# Tuning an antibody against a Leuconostoc helix-turn-helix protein

The target, an IS30-like transposase HTH domain-containing protein from Leuconostoc (possibly just one domain of it): MTSLSSQERTVIQTLLELNYSVRAIARFINRSPATVSVEIHQVTPYKADIAHALALKKRHLRGRHHTH

The starting antibody Fv: VH: EVQLVESGPALVKPTQTLTLTCSFSGFSLSTEVLLVSWIRQPPGKALEWLALILSRGGDPYITYSSSLKTRLTISKDTSKSQVVLTMTNMDPVDTATYYCARVLPADYPDYFPFDLWGRGTLVTVSS VL: QPVLTQPPSASGTPGQRVTISCSGSSSNIGSYDVSWYQQVPGTAPKLLIYGNNKRASGVPDRFSGSKSATSASLAISGLQSEDEADYYCAADGSDRRIIIVFGGGTKLTVL

The site spanned a helical stretch of the target from Gln7 to Leu18, a loop from Asn19 to Ser21, and a second helix from Arg23 to Ile29, followed by Asn30. Residues labelled VH or VL belong to the antibody and are numbered sequentially along each chain; all others belong to the target.

Every structure and binding effect described here was predicted by computer, not measured. Each round was compared with the baseline, the best design up to that point. The first baseline was the starting Fv, which could not be placed on the target with confidence.

## Round 1: VH 112 and VL 31

Histidine went in place of VH Phe112 in CDR-H3, and glutamine in place of VL Ser31 in CDR-L1. Neither original had reliable contacts. The pair was predicted to bind worse, and its placement stayed too uncertain to show why.

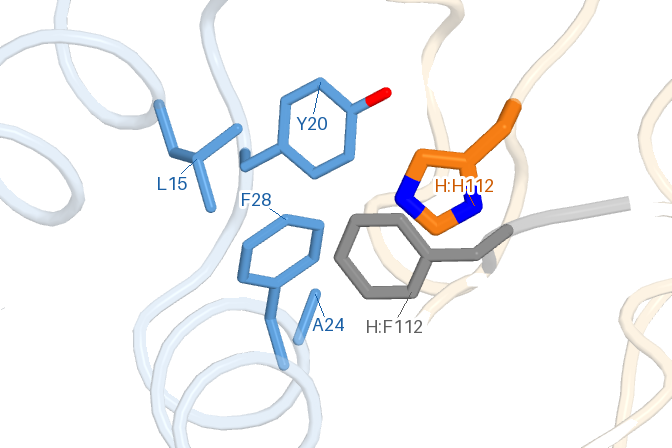
Histidine in place of VH Phe112 near Tyr20, Ala24 and Phe28, with the old side chain gray, the new one orange and target residues blue. Throughout, dashed lines are the polar contacts of just the one model drawn; a bond that most other predictions lack is treated as absent in the text.

## Round 2: VH 111 and VH 112

Two CDR-H3 aromatics with no established partners changed: tryptophan in place of VH Tyr111 and arginine in place of VH Phe112. Predicted binding was again worse. With no trustworthy pose, neither mutation could be singled out.

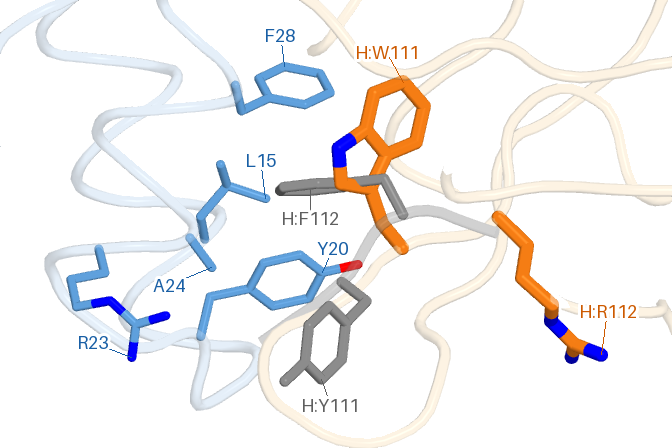
Tryptophan at VH 111 and arginine at VH 112, with Tyr20, Arg23, Ala24 and Phe28.

## Round 3: VH 35 and VH 54

This round put tryptophan in place of VH Leu35 in CDR-H1 and tyrosine in place of VH Leu54 in CDR-H2. The leucines' contacts were still unknown. The variant was predicted to bind worse. Its pose remained unsettled, so crowding by the larger rings was only a guess.

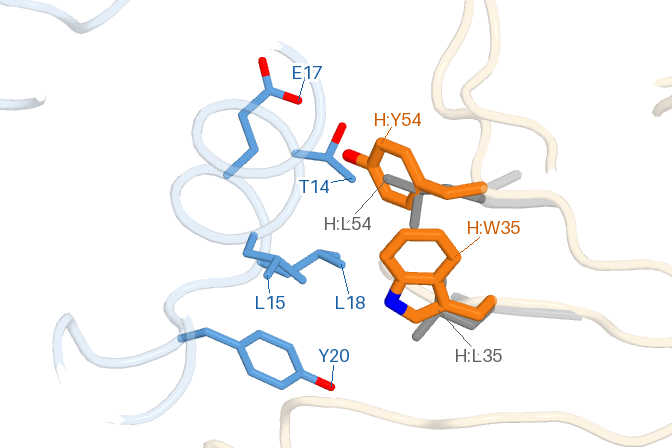
Tryptophan at VH 35 and tyrosine at VH 54 near Thr14, Leu15, Leu18 and Tyr20, with the old binder overlaid on the new pose.

## Round 4: VL 32

Glycine went in place of VL Tyr32, a CDR-L1 residue with no dependable contacts. This design was predicted to bind better and became the baseline. A credible pose emerged, with VL Gly32 just brushing Arg27. Since glycine offered so little contact, the gain probably came from removing an obstructing ring or freeing the loop.

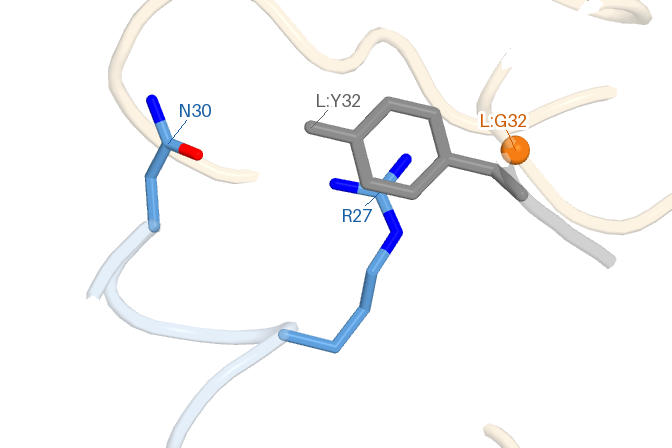
Glycine in place of VL Tyr32, with Arg27 and Asn30.

## Round 5: VL 98

Threonine went in place of VL Ile98, which lay against Phe28 from CDR-L3. Predicted binding was about the same, and the baseline stayed. The threonine made no lasting contact and VH Val33 left Leu18, but VH Asp110 gained a salt bridge to Arg23, perhaps offsetting those losses.

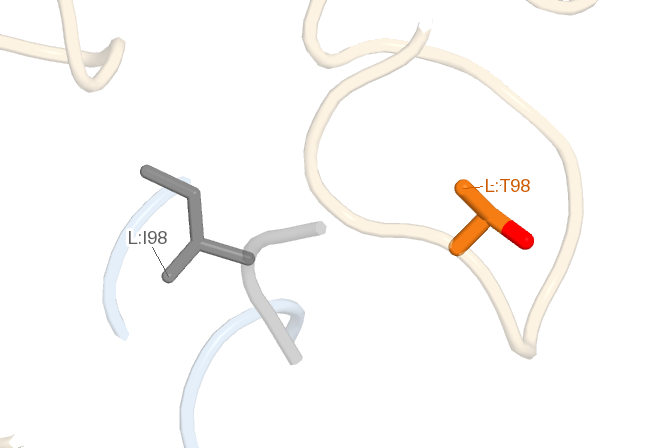
Threonine in place of VL Ile98, with the old binder overlaid on the new pose and no target residue close enough to draw.

## Round 6: VH 35

Next came tyrosine in place of VH Leu35, which nestled against Tyr20 and Phe28. The variant was predicted to bind far worse. It could no longer be placed reliably, suggesting that the space beside those rings was too tight for another aromatic.

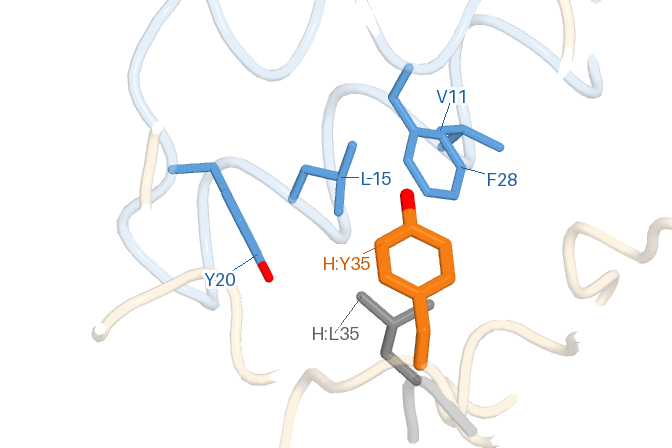
Tyrosine in place of VH Leu35, overlaid on the earlier pose near Val11, Leu15, Tyr20 and Phe28.

## Round 7: VH 108 and VH 110

In CDR-H3, histidine went in place of VH Tyr108, which grazed Tyr20, and tyrosine in place of VH Asp110, which hydrogen-bonded to Ser21. Together they were predicted to bind worse. The pose became uncertain. Losing a compact partner for Ser21 was a plausible cause, though neither mutation was tested alone.

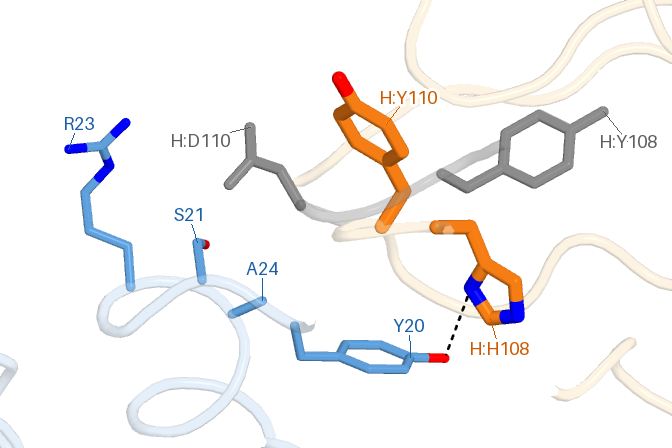
Histidine at VH 108 and tyrosine at VH 110, with Tyr20, Ser21, Arg23 and Ala24.

## Round 8: VH 112

Aspartate went in place of VH Phe112, whose ring rested on Tyr20, Ala24 and Phe28. Predicted binding was far worse, and no dependable pose remained. This largely nonpolar patch probably needed a hydrophobic partner, which would also fit the earlier results with histidine and arginine.

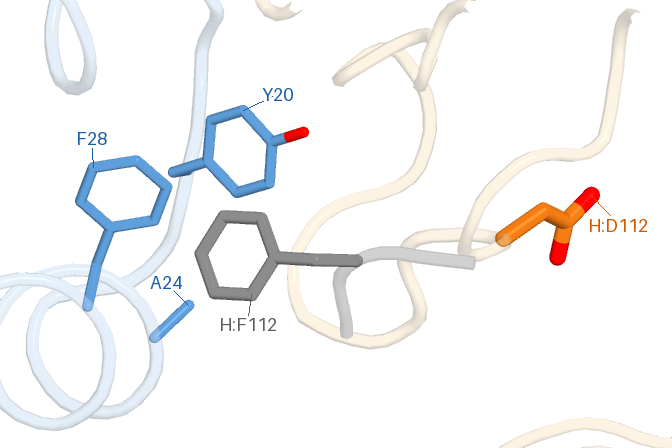
Aspartate in place of VH Phe112, overlaid on the earlier pose near Tyr20, Ala24 and Phe28.

## Round 9: VL 97 and VL 99

CDR-L3 received asparagine in place of VL Arg97 and leucine in place of VL Ile99. Neither original touched the target consistently. The pair was predicted to bind better, and both were carried forward.

VL Leu99 now lay against Arg27, while VL Asn97 had no steady partner. Framework residue VH Thr63 gained packing on Phe28, and VH Val33 and VH Arg56 lost theirs on Thr14. The leucine's fit may have helped, as may shedding a positive charge from a loop facing Arg27.

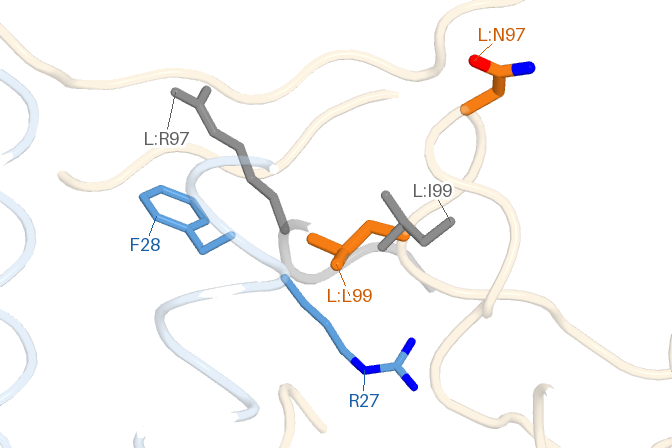
Asparagine at VL 97 and leucine at VL 99 near Arg27 and Phe28, with the old binder overlaid on the new pose.

## Round 10: VH 35

Asparagine went in place of VH Leu35, still seated against Tyr20 and Phe28. This variant was predicted to bind far worse and lost its clear placement. Asparagine is close to leucine in size but polar, so the position seemed to need hydrophobicity as well as modest bulk.

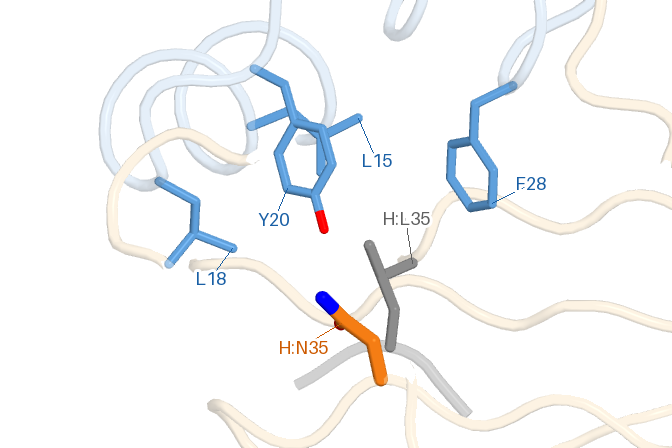
Asparagine in place of VH Leu35, overlaid on the earlier pose near Leu15, Leu18, Tyr20 and Phe28.

## Round 11: VH 108

Here arginine went in place of VH Tyr108, which only skimmed Asn19. The prediction was for far worse binding. The arginine brushed Asn19, Tyr20 and Ser21. VH Thr63 lost its hydrogen bond to the Phe28 backbone, while the VH Pro60 backbone gained one to Gln7. Added positive charge may have suited this arginine-bearing face poorly, although no direct repulsion was evident.

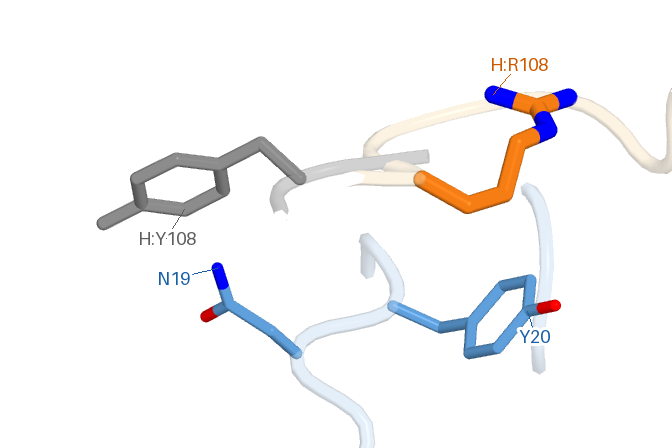
Arginine in place of VH Tyr108, with Asn19 and Tyr20.

## Round 12: VL 93

Threonine went in place of VL Gly93, whose backbone hydrogen-bonded to Arg27. Predicted binding hardly moved, so the baseline kept its glycine. The threonine only grazed Arg27, but the VH Asp110 salt bridge to Arg23 appeared, possibly as compensation.

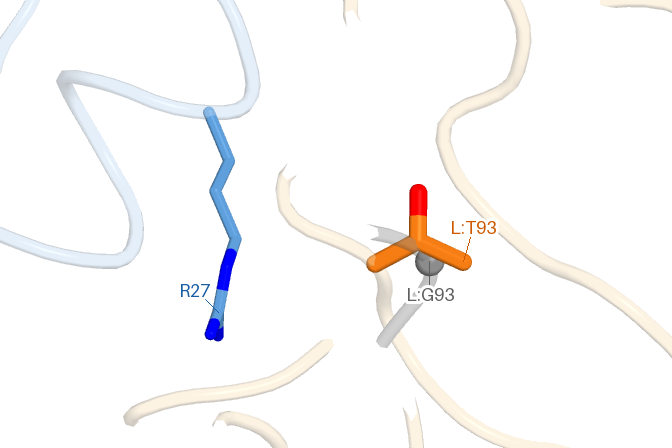
Threonine in place of VL Gly93, with Arg27.

## Round 13: VH 108 and VL 94

Glutamate went in place of VH Tyr108, and glycine in place of VL Ser94. The originals lightly touched Asn19 and Arg27, respectively. The combination was predicted to bind better and became the baseline.

Both new residues kept those faint contacts. Elsewhere, the backbones of VL Asp95 and VL Ile98 gained hydrogen bonds to Arg27, and VH Arg56 gained one to the Thr10 backbone. Glycine may have let CDR-L3 settle around Arg27, and glutamate's charge may have helped where arginine's did not, but their contributions could not be separated.

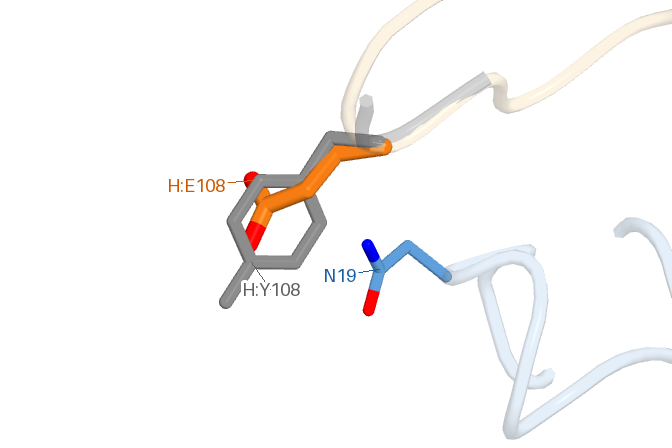
Glutamate in place of VH Tyr108, with Asn19.

## Round 14: VH 106 and VL 93

This round paired methionine in place of VH Ala106, which brushed Leu18, with aspartate in place of VL Gly93, now at the fringe of Arg27. Binding was predicted to be essentially unchanged, and neither was kept.

The methionine found no steady partner, and the aspartate only grazed Arg27. VH Asp110 gained packing and a salt bridge with Arg23, and VH Arg56 settled against Thr14. However, hydrogen bonds from VH Arg56 to Thr10 and VL Asp95 to Arg27 disappeared, apparently balancing the gains.

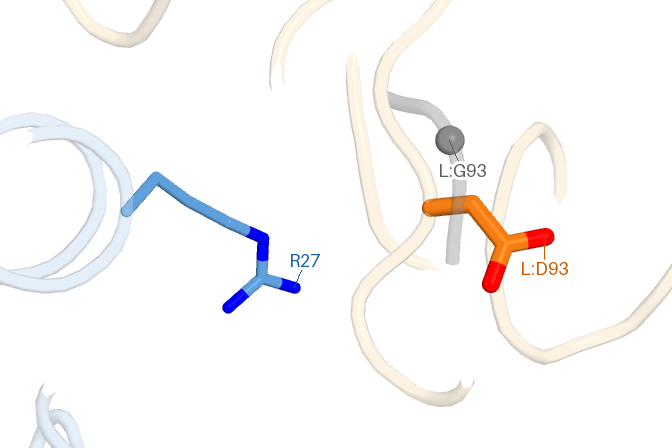
Aspartate in place of VL Gly93, with Arg27.

## Round 15: VH 109 and VL 92

Aspartate went in place of VH Pro109, which rested on Asn19 and Tyr20 and shared a backbone hydrogen bond with Ser21. Glutamate went in place of VL Asp92, which formed salt bridges with Arg23 and Arg27. The result was predicted to bind far worse.

VH Asp109 merely brushed Tyr20, and VL Glu92 held no steady contact despite keeping the charge. VH Leu35 left Tyr20 and VH Leu54 left Leu15, while new contacts included a VH Arg56 salt bridge to Glu17. Proline's rigidity, aspartate's shorter reach, or both probably mattered.

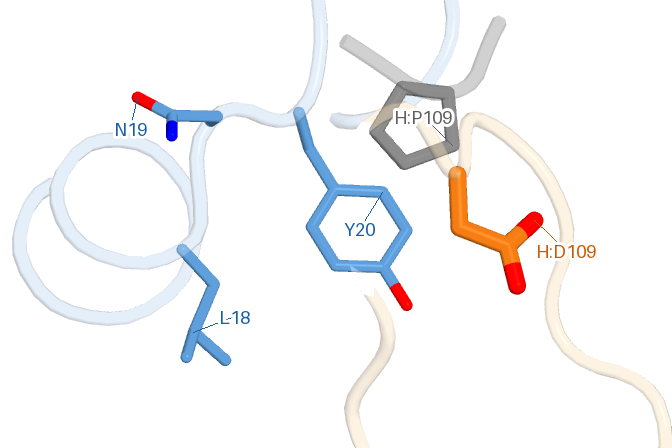
Aspartate in place of VH Pro109, with Leu18, Asn19 and Tyr20.

## Round 16: VH 104 and VL 98

The mutations were alanine in place of VH Leu104, which grazed Tyr20, and phenylalanine in place of VL Ile98, whose backbone hydrogen-bonded to Arg27. Predicted binding was worse.

The pose shifted. The alanine still grazed Tyr20, VL Phe98 and VH Phe112 met Phe28, and VL Asp33 formed salt bridges with Arg23 and Arg27. These gains apparently did not repay the loss of VH Leu35 against Tyr20 and the hydrogen bonds from VH Arg56 to Thr10.

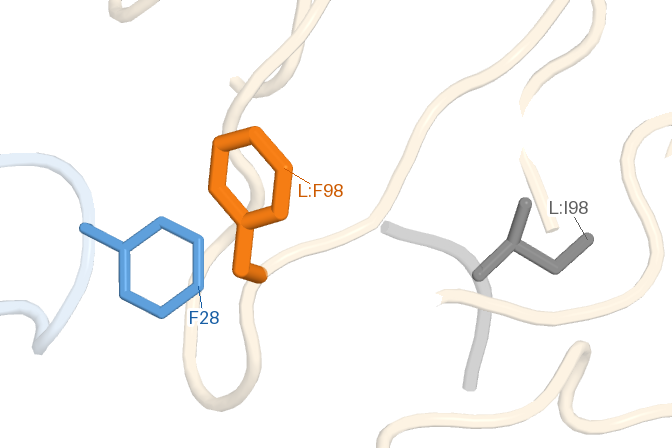
Phenylalanine in place of VL Ile98 near Phe28, with the old binder overlaid on the new pose.

## Round 17: VH 105 and VH 110

Arginine went in place of VH Pro105, which had no steady partner, and asparagine in place of VH Asp110, which hydrogen-bonded to Ser21 and, through its backbone, to Arg23. The pair was predicted to bind better and joined the baseline.

VH Arg105 lay against Leu18, presumably using its long aliphatic stem, and VH Asn110 preserved the hydrogen bonds. The added packing may explain the gain, though it was not isolated. A negative charge at VH 110 seemed dispensable.

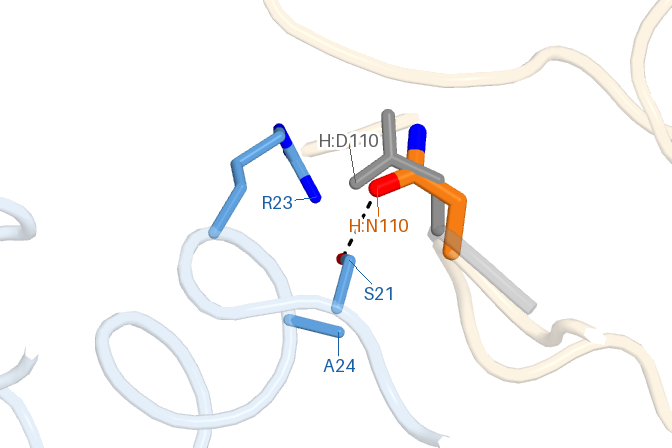
Asparagine in place of VH Asp110, with Ser21, Arg23 and Ala24.

## Round 18: VH 33 and VL 98

Phenylalanine went in place of VH Val33, which skimmed Thr14 and Leu18 from CDR-H1, and valine in place of VL Ile98, with its backbone bond to Arg27. This variant was predicted to bind far worse.

VH Phe33 pressed against Leu18, and VL Val98 lost steady contact. VH Arg56 paired with Glu17 and VH Phe112 met Phe28, but VH Leu35 left Tyr20, VH Leu54 left Leu15, and VH Thr63 lost its bond to Phe28. The new ring may have pushed VH out of its seat, though the valine could also have contributed.

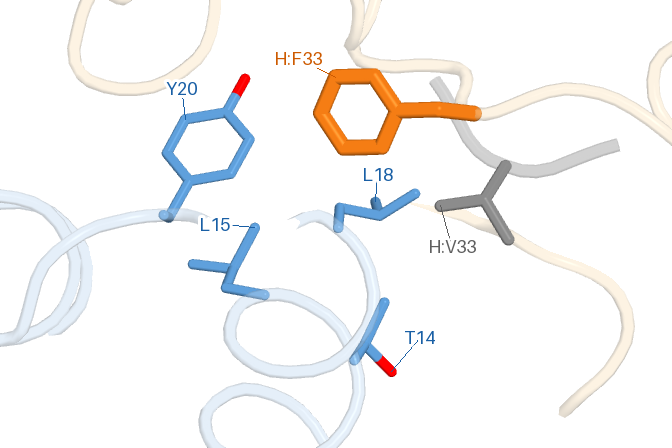
Phenylalanine in place of VH Val33, with Thr14, Leu15, Leu18 and Tyr20.

## The best design

The round 17 design was the best overall: VH: EVQLVESGPALVKPTQTLTLTCSFSGFSLSTEVLLVSWIRQPPGKALEWLALILSRGGDPYITYSSSLKTRLTISKDTSKSQVVLTMTNMDPVDTATYYCARVLRADEPNYFPFDLWGRGTLVTVSS VL: QPVLTQPPSASGTPGQRVTISCSGSSSNIGSGDVSWYQQVPGTAPKLLIYGNNKRASGVPDRFSGSKSATSASLAISGLQSEDEADYYCAADGGDRNILIVFGGGTKLTVL

It carried VH Arg105, VH Glu108 and VH Asn110, along with VL Gly32, VL Gly94, VL Asn97 and VL Leu99. It was predicted to bind far better than the start, with moderate confidence in the modelled interface.

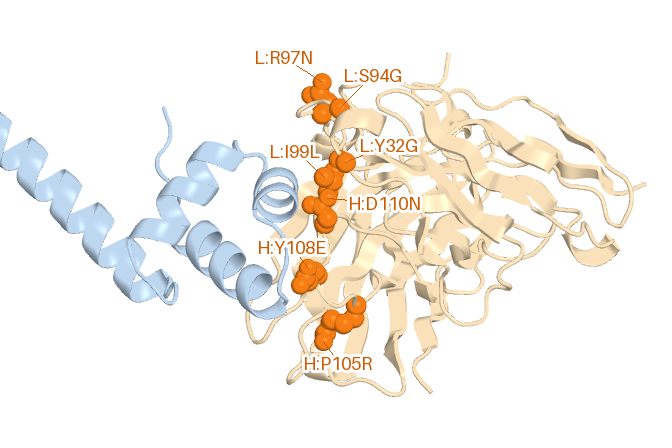
The final complex, with the target pale blue, the binder pale orange and side chains that differ from the start as orange spheres.

## What this target wants

The predictions favored hydrophobic cover for the patch around Tyr20 and Phe28, with leucine at VH 35 and phenylalanine at VH 112. VH Leu52, VH Tyr61 and VH Thr63 also met Phe28, while VH Leu54 and VH Arg56 lay along the first helix.

Around the target's loop, the favored arrangement had VH Pro109 against Asn19 and Tyr20, a compact hydrogen-bonding side chain at VH 110 for Ser21, and VH Arg105 reaching Leu18. Arg23 and Arg27 were held by VL Asp92 and backbone hydrogen bonds, with VL Leu99 alongside Arg27. Glycine was favored at VL 32 and, as part of a pair, at VL 94.

The predictions argued against polar or aromatic replacements at VH 35, polar or charged ones at VH 112, and arginine at VH 108. Extra salt bridges did not by themselves signal progress, and every variant that pulled VH Leu35 off Tyr20 was predicted to bind worse.